# A minibinder on the helical face of a bacterial ATP-binding protein

The surface this binder covers, on a bacterial ATP-binding protein, is built from helices and short loops, with aromatic side chains set among polar and charged ones. The 63-residue binder meets it mainly through its second helix.

Target sequence: MLYIITGLPFSGKSTFAKELVRRYGFERTSVDKMMNKRHLDAPNMTQKDWNLVYSEAYGELESLLKAGKTVVFDGGSLLKSERNTIKSIAEKYGVSWKLIYINTSIEEIAHRRKKNLVSQERDQLSDETMDKAFEMFEEPTPDENYITYDQSVNLDKWIDENIAVK

Starting binder: VTLEDLEELVKESGLSSEVQSDLFRIIGFFAAQNPAAAAGESGDEEALEELRERILSQIERFQ

The predicted pose of the binder on its target:
């Protein structure tokens, strides 16, 4: 089984993914993991750096799925084309996938950004980076077989009702 | 057209480093799915031209 997590920055994707790992011991991979492993940050990355981190994330996903593991992919999924690539890897091995849209309101995202700026000041996304992410983000379409978590329900309860462990 | 040619086009655009990095990401995403093109070998020429058009369009958008 593959769970693909999508949503805007500050929507709570990492919190959601970490909870799935904590509850079920699922494997977790992402483009961000590969960037962090190599001490790369987006403003300073070349196209070869991006090729490397995408290739590693997809390679890890493929290896885990071939090993029969359940995987959570929680980054590099803003675009439908990115999500289609991740889905095609799962389909290559006959693995079922589900897209989970963390649909946090723009007001709540803005609140989290403001709180983070005051409380930490060092963990930032520039206004330009946030504007780019809003622009790039393609909402899931019905053909993507997605389910939505909008934070109105307790996370543990939502996972119990919507995540089928088989 | 090579992926290095497209990278150079982005560098010469005069856009901010953050915007240039976003365009490098688009090129790198393509390269991860097209290893022949990434190796400088004969690849899908139609896909490369489509990528070039996307990069030029993005450069124009941010100028």
């Amino acid at each position: 089984m593959l769970y693909i997590i999508t949503g805007l920055p500050f929507s709570g994707k990492s919190t959601f993914a970490k909870e799935l790992v904590r509850r079920y011991g699922f494997e977790r991979t992402s483009v961000d993991k590969m960037m962090n492993k190599r001490h790369l940050d987006a403003p300073n990355m070349t196209q070869k750096d991006w090729n490397l981190v995408y290739s590693e994330a997809y390679g890890e996903l493929e290896s885990l799925l071939k090993a029969g593991k359940t995987v959570v992919f929680d980054g590099g999924s803003l675009l439908k084309s990115e999500r289609n690539t991740i889905k095609s890897i799962a389909e290559k091995y006959g693995v079922s996938w589900k897209l989970i849209y963390i649909n946090t309101s723009i007001e709540e995202i803005a609140h989290r950004r403001k709180k983070n700026l005051v409380s930490q000041e060092r963990d930032q996304l520039s206004d330009e980076t946030m504007d780019k992410a809003f622009e790039m983000f393609e909402e899931p379409t019905p053909d993507e077989n997605y389910i939505t978590y909008d934070q109105s329900v307790n996370l543990d309860k939502w996972i119990d009702e919507n995540i089928a462990v088989k | 057209v090579t992926l290095e040619d497209l990278e150079e086009l982005v560098k010469e655009s005069g856009l901010s480093s953050e915007v240039q990095s976003d365009l490098f990401r688009i090129i790198g995403f393509f390269a991860a799915q097209n290893p022949a093109a990434a190796a400088g070998e004969s690849g899908d020429e139609e896909a490369l031209e489509e990528l070039r058009e996307r990069i030029l369009s993005q450069i124009e958008r941010f100028q």

Every structure and binding outcome here comes from computation, with nothing measured. Each step mutates the template, meaning the best design so far, and is compared with it.

## The start of the second helix and its neighbors

Step 1 makes E4D and D22M, at binder residues that only graze target K48 and K132, respectively. For binding, the pair is predicted to be harmful. M22 settles against target T129, K132, A133 and M136, but the binder shifts and loses contacts with target P43, T46 and N51. Those losses may outweigh the gain.

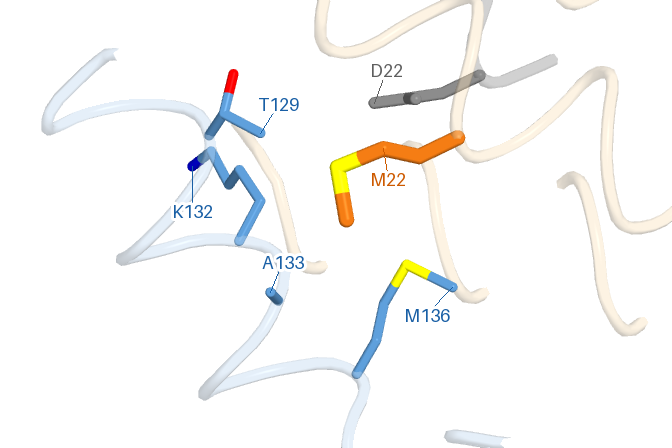
D22M beside target T129, K132, A133 and M136, with the old side chain gray, the new one orange and target residues blue. Only one of the repeated predictions is pictured each time, with dashes for its possible hydrogen bonds; the description keeps to bonds found in a majority of the models.

Step 2 combines L3N and E18A. Binder L3 has no stable contact, and E18 sits near the like charge of target E128. The variant's predicted affinity decreases. The charge pairing disappears, but A18 hardly reaches target T129, and contacts with target P43 and T85 go too. Relieving repulsion is apparently not enough here.

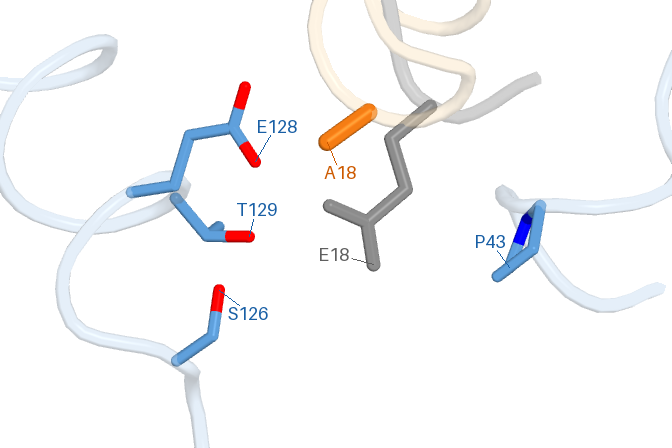
E18A near target P43, S126, E128 and T129.

## The middle of the second helix

Step 3 makes S21Q, F24A and R25K. Binder S21 hydrogen-bonds to target A42 and W50, F24 lies against target T46 and Q47, and R25 against target W50, Y54 and M136. Relative to the template, the variant is predicted to bind far worse. Q21 still forms hydrogen bonds, but A24 gives up T46 and K25 gives up M136. Lost packing is a plausible cause.

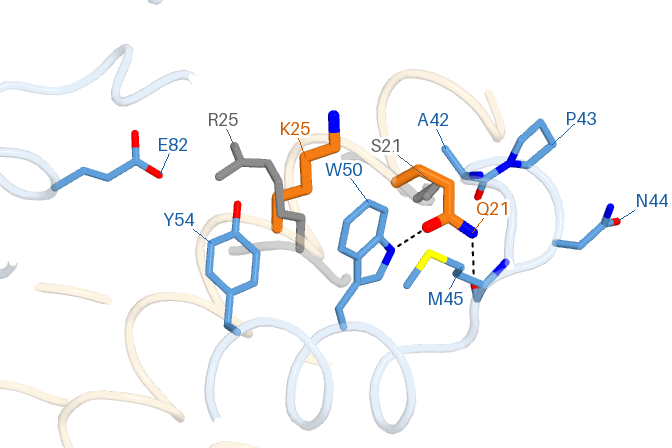
S21Q and R25K with target A42, P43, M45, W50 and Y54.

Step 4 introduces S17V, where the binder brushes target P43, with F24N and R25I at those same two packing positions. The bottom line is much poorer predicted binding. No reliable pose emerges, so new contacts cannot be read. Losing both an aromatic ring and arginine's reach may be responsible.

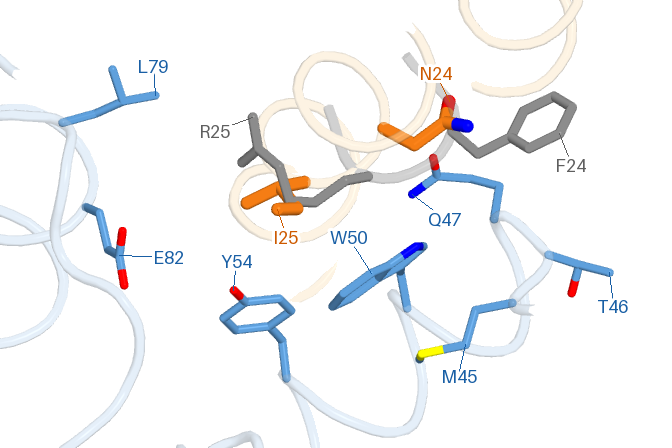
R25I and F24N near target T46, Q47, W50 and Y54.

Step 5 tries F24Y and R25L with A32G, where the binder touches target Y54 and hydrogen-bonds through its backbone to target N51. These mutations severely compromise predicted affinity. Again the placement is uncertain. Keeping a ring at 24 does not suffice when 25 and 32 also change.

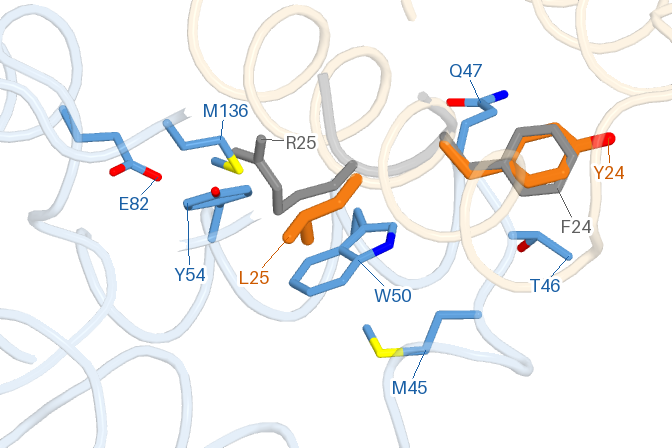
R25L and F24Y, laid onto the template's pose, near target T46, Q47, W50 and Y54.

## Around the target's tyrosines

Step 6 makes E7I, E18A and F29W. Binder E7 rests on target Q47, E18 is near target E128, and F29 lies among target Y54, Y58, S81 and E82. Seemingly, the variant's modelled affinity is lower than the template's. W29 hydrogen-bonds to Y58, but the binder adopts a different pose, with I7 against target P43. The larger ring or the lost glutamates could explain the move.

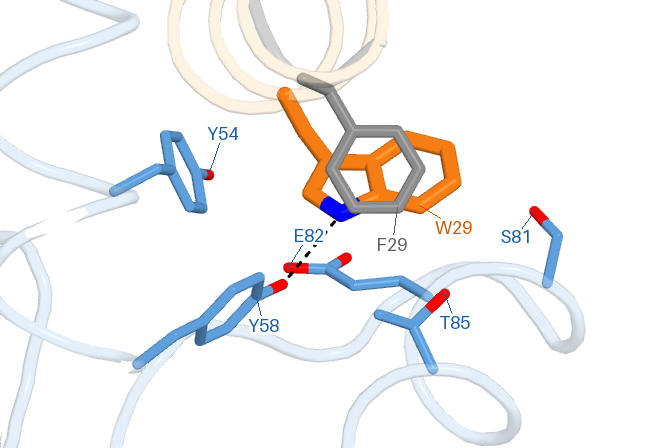
F29W among target Y54, Y58, S81 and E82.

Step 7 joins E7I and F29I to G28N. Binder G28 lightly touches target Q47, W50, N51 and Y54. For binding, the combination is predicted to be very harmful, and it yields no dependable pose. A glycine so near the target may leave little room for a side chain.

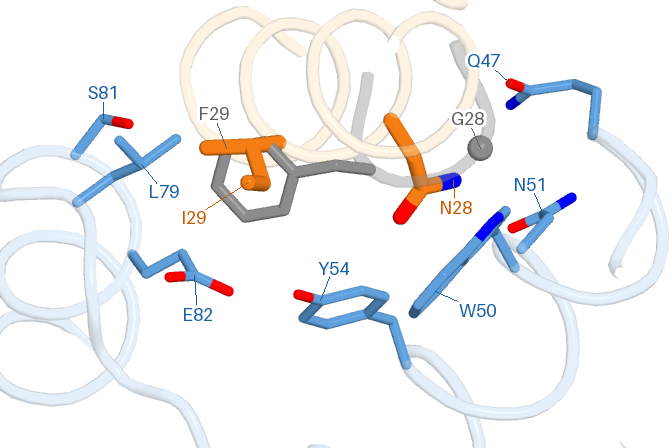
F29I and G28N near target Q47, W50, N51, Y54 and E82.

Step 8 makes D22M, F29Q and A31G, replacing binder residues that graze target K132, lie beside the tyrosines and rest on target N51, respectively. The variant's predicted affinity increases, and it becomes the template. M22 covers target T129, K132, A133 and M136, Q29 hydrogen-bonds to target Y54, and G31 scarcely touches N51. Binder E4 also gains a salt bridge to target K48. Methionine's flexible, nonpolar chain plausibly suits its patch, but step 1 shows that it guarantees no gain.

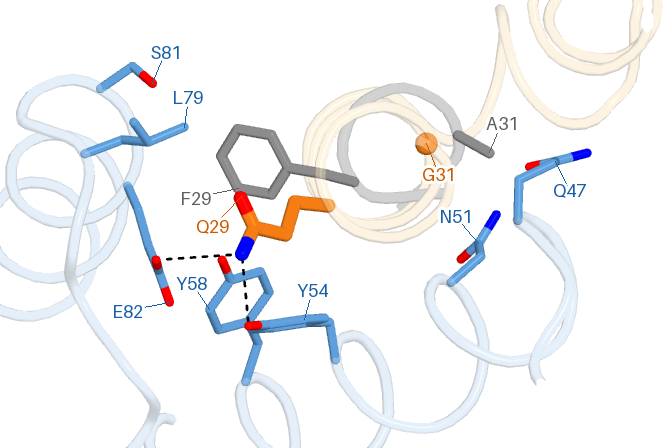
F29Q and A31G with target N51, Y54, Y58 and E82.

Step 9 makes Q29E and Q58F. Binder Q29 contacts target Y54 and E82, while Q58, on the fourth helix, just reaches target M136. Relative to the template, the variant is predicted to bind better, so both mutations carry forward. E29 hydrogen-bonds to target Y58, and binder F58 lies against M136. Carboxylates pair well with tyrosine hydroxyls, and aromatic rings with methionine, so either might help.

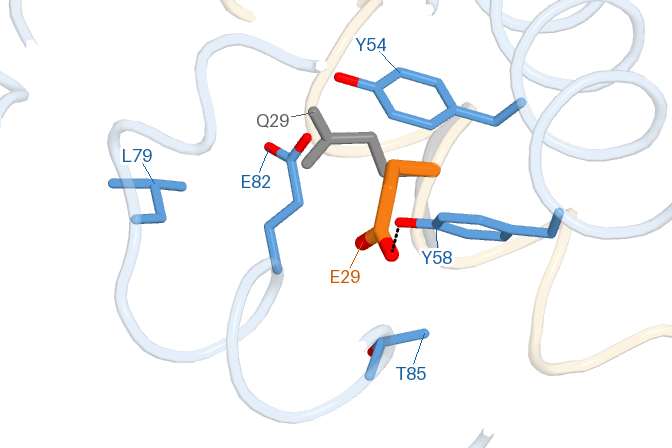
Q29E with target Y54, Y58 and E82.

## Rim and center

Step 10 makes E4D, at the salt bridge to target K48, and S17K, beside target P43. The bottom line is essentially unaffected predicted binding, and the template stays. D4 keeps the bridge, and K17 hydrogen-bonds to target N44. Either acid seems adequate at 4 in this setting.

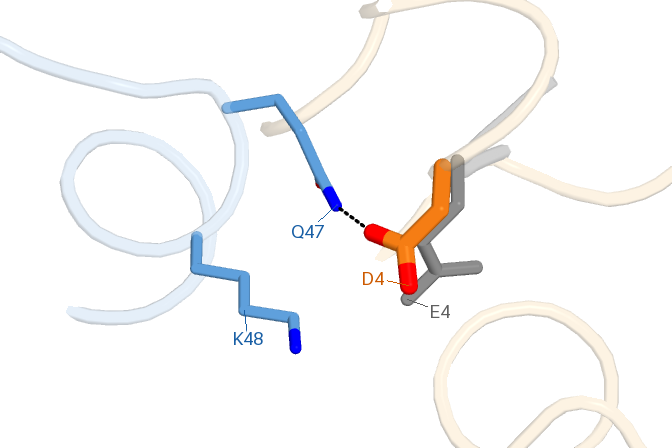
E4D beside target Q47 and K48.

Step 11 makes E4S, S16E and R25K. Binder E4 pairs with target K48, and S16 hydrogen-bonds to target E128. R25 now lies against target W50 and Y54, hydrogen-bonding to Y54 and the backbone of target G75. The mutations sharply compromise predicted affinity, leaving no trustworthy pose. Possible causes are the lost bridge, a new acid near E128, and lysine's inability to match arginine's broad hydrogen-bonding group.

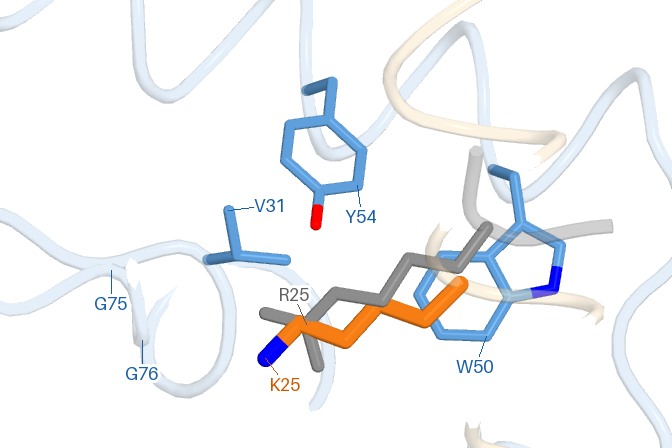
R25K near target W50, Y54 and G75.

Step 12 pairs E4S with E29D, changing the binder's contacts with target K48 and with Y54, Y58 and E82. Seemingly, modelled affinity is far lower than the template's. S4 makes no salt bridge. D29 keeps the hydrogen bond to Y58, but its charge sits near that of E82. The lost attraction and added repulsion may both count.

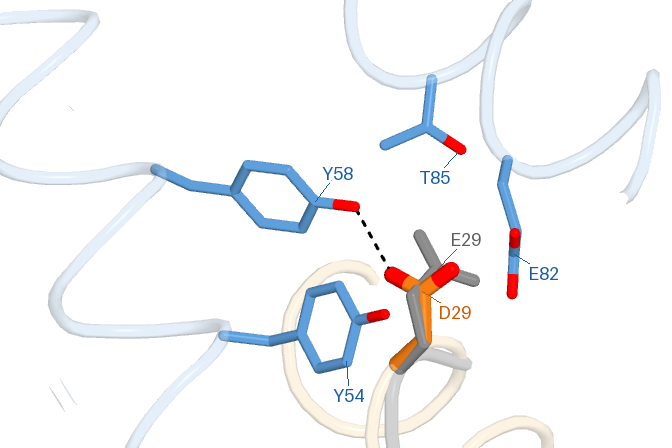
E29D with target Y54, Y58 and E82.

Step 13 makes V19Q, R25M and G28N. Binder V19 leans on target E128 and K132, R25 bonds to target Y54 and G75, and G28 skims target Q47, W50 and N51. For binding, the trio is predicted to be very harmful. No convincing pose is found. Methionine cannot replace arginine's hydrogen bonds, and asparagine may again crowd position 28.

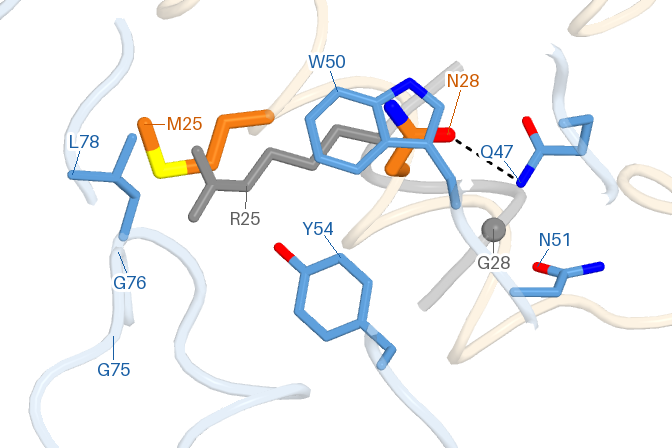
R25M and G28N near target W50, N51, Y54 and G75.

## Along the binding face

Step 14 makes S21L, M22Y and F24T. Binder S21 hydrogen-bonds to target A42, M45 and W50, M22 covers the patch around target A133, and F24 meets target T46 and Q47. The variant's predicted affinity decreases greatly. T24 keeps its neighbors, but L21 touches only target P43, and Y22 lies against target L78 and M136. Lost hydrogen bonds and an uncovered patch are likely costs.

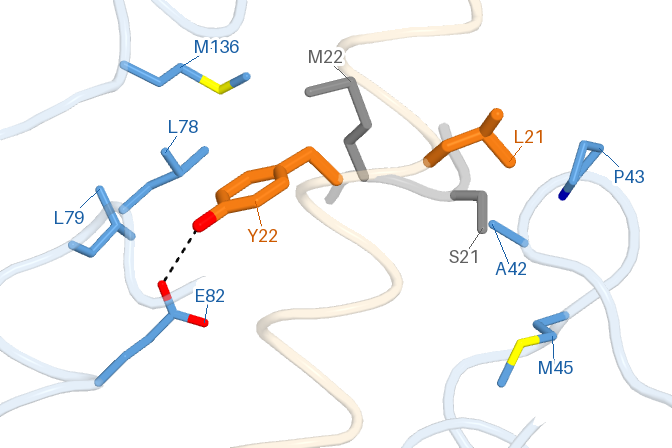
M22Y and S21L with target A42, P43, M45, L78 and M136.

Step 15 combines M22Y with A32Y and Q33F. Binder A32 sits against target Y54 and S55, and Q33 against target Y58 and T85. Relative to the template, the variant is predicted to bind much worse. Both new rings at 32 and 33 meet Y58, Y22 again turns to target L78, and contacts with target S126 and E128 disappear. The added bulk may keep the helix from seating fully.

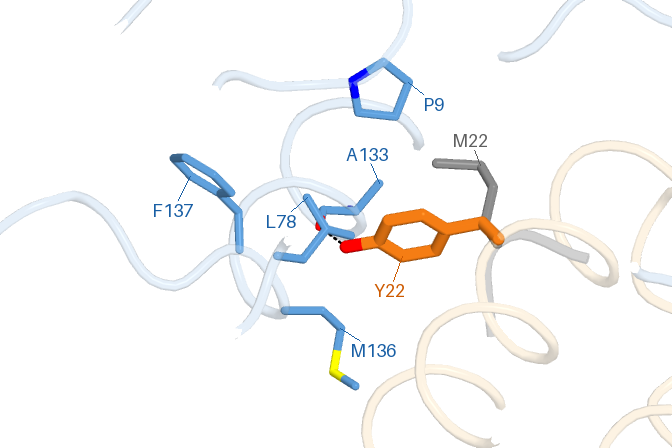
M22Y near target L78, A133 and M136, with the old binder laid onto the new pose.

Step 16 makes V19N, S21V and R25W, changing binder residues that contact target K132, the A42 backbone and Y54, respectively. The bottom line is far poorer predicted binding. V21 loses serine's hydrogen bonds, and W25 reaches target V31, D32, M35 and W50. The binder shifts, breaking the bridge to target K48. Tryptophan may not fit where arginine does.

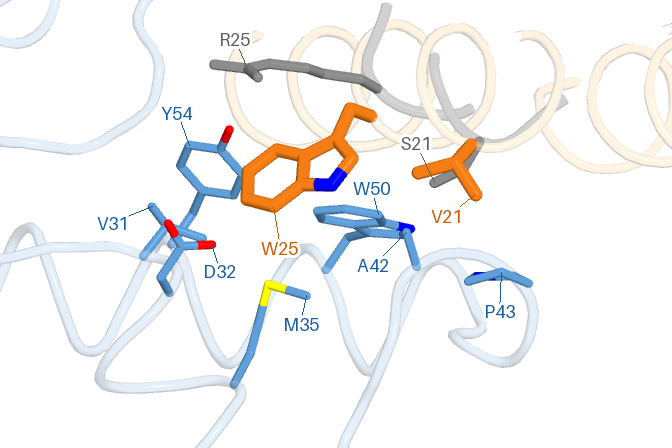
R25W and S21V near target V31, D32, M35, P43 and W50, with the old binder laid onto the new pose.

Step 17 makes E7A and F24L. Both original binder residues touch target Q47, E7 also hydrogen-bonding to its backbone. The mutations heavily compromise predicted affinity. A7 loses steady contact, L24 moves to target A42, and the displaced binder loses its bonds to target K48, S126 and E128. The grip around Q47 may help position the whole binder.

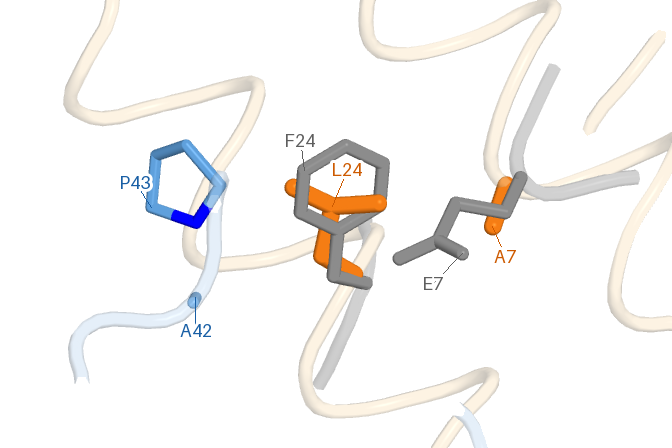
F24L and E7A with target A42 and P43, the old binder laid onto the new pose.

## The ends of the second helix

Step 18 pairs S17K, beside target P43, with E29Q, where the binder hydrogen-bonds to target Y58. Seemingly, modelled affinity is about the same as the template's. Q29 bonds to target Y54 and E82, and binder R25 trades its hydrogen bonds for a salt bridge to E82. Position 29 appears not to need a charge, hinting that Q58F mattered more in step 9.

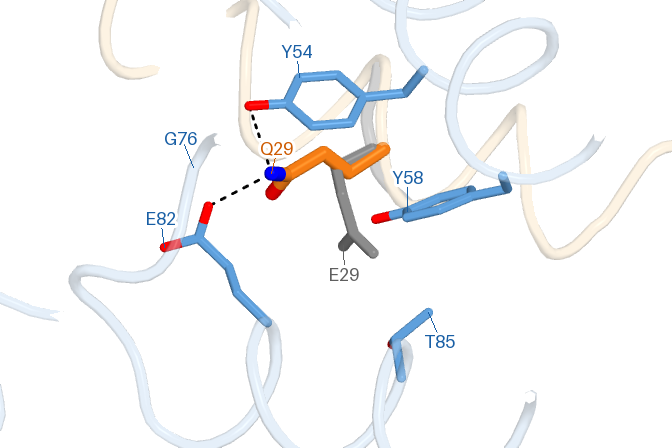
E29Q with target Y54, Y58 and E82.

Step 19 makes S17K again, with S42D in a binder loop that has no lasting target contact. For binding, the pair is predicted to be inconsequential, and neither is kept. K17 touches target P43 and hydrogen-bonds to target N44, while D42 stays clear. Such a rim contact may be too exposed to add much.

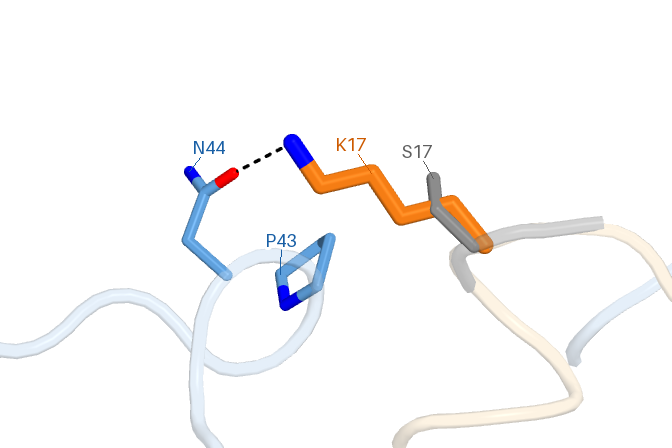
S17K beside target P43 and N44.

## What this surface wants

The best design comes from step 9. It carries D22M, F29E, A31G and Q58F, has a confidently modelled interface, and is predicted to bind far better than the starting binder.

Final binder: VTLEDLEELVKESGLSSEVQSMLFRIIGEFGAQNPAAAAGESGDEEALEELRERILSFIERFQ

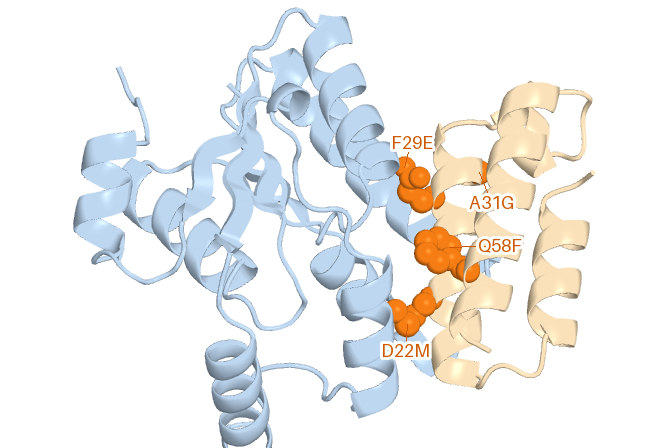
The final complex, with the target pale blue, the binder pale orange and side chains that differ from the start as orange spheres.

Because mutations come in groups, preferences at single positions are inferences. The predictions favor a binder with a small hydrogen-bonding serine at 21, phenylalanine at 24 against target T46 and Q47, and arginine at 25 against target W50 and Y54. They favor methionine at 22 and phenylalanine at 58 around target M136, and glutamate or glutamine at 29 beside the target's tyrosines. On the first helix, they favor an acid at 4 for target K48 and glutamate at 7 for target Q47.

Binder position 17 appears tolerant. The predictions argue against replacing binder R25, adding bulk at 28 or 32, placing tyrosine at 22, or shortening 29 to an aspartate near target E82.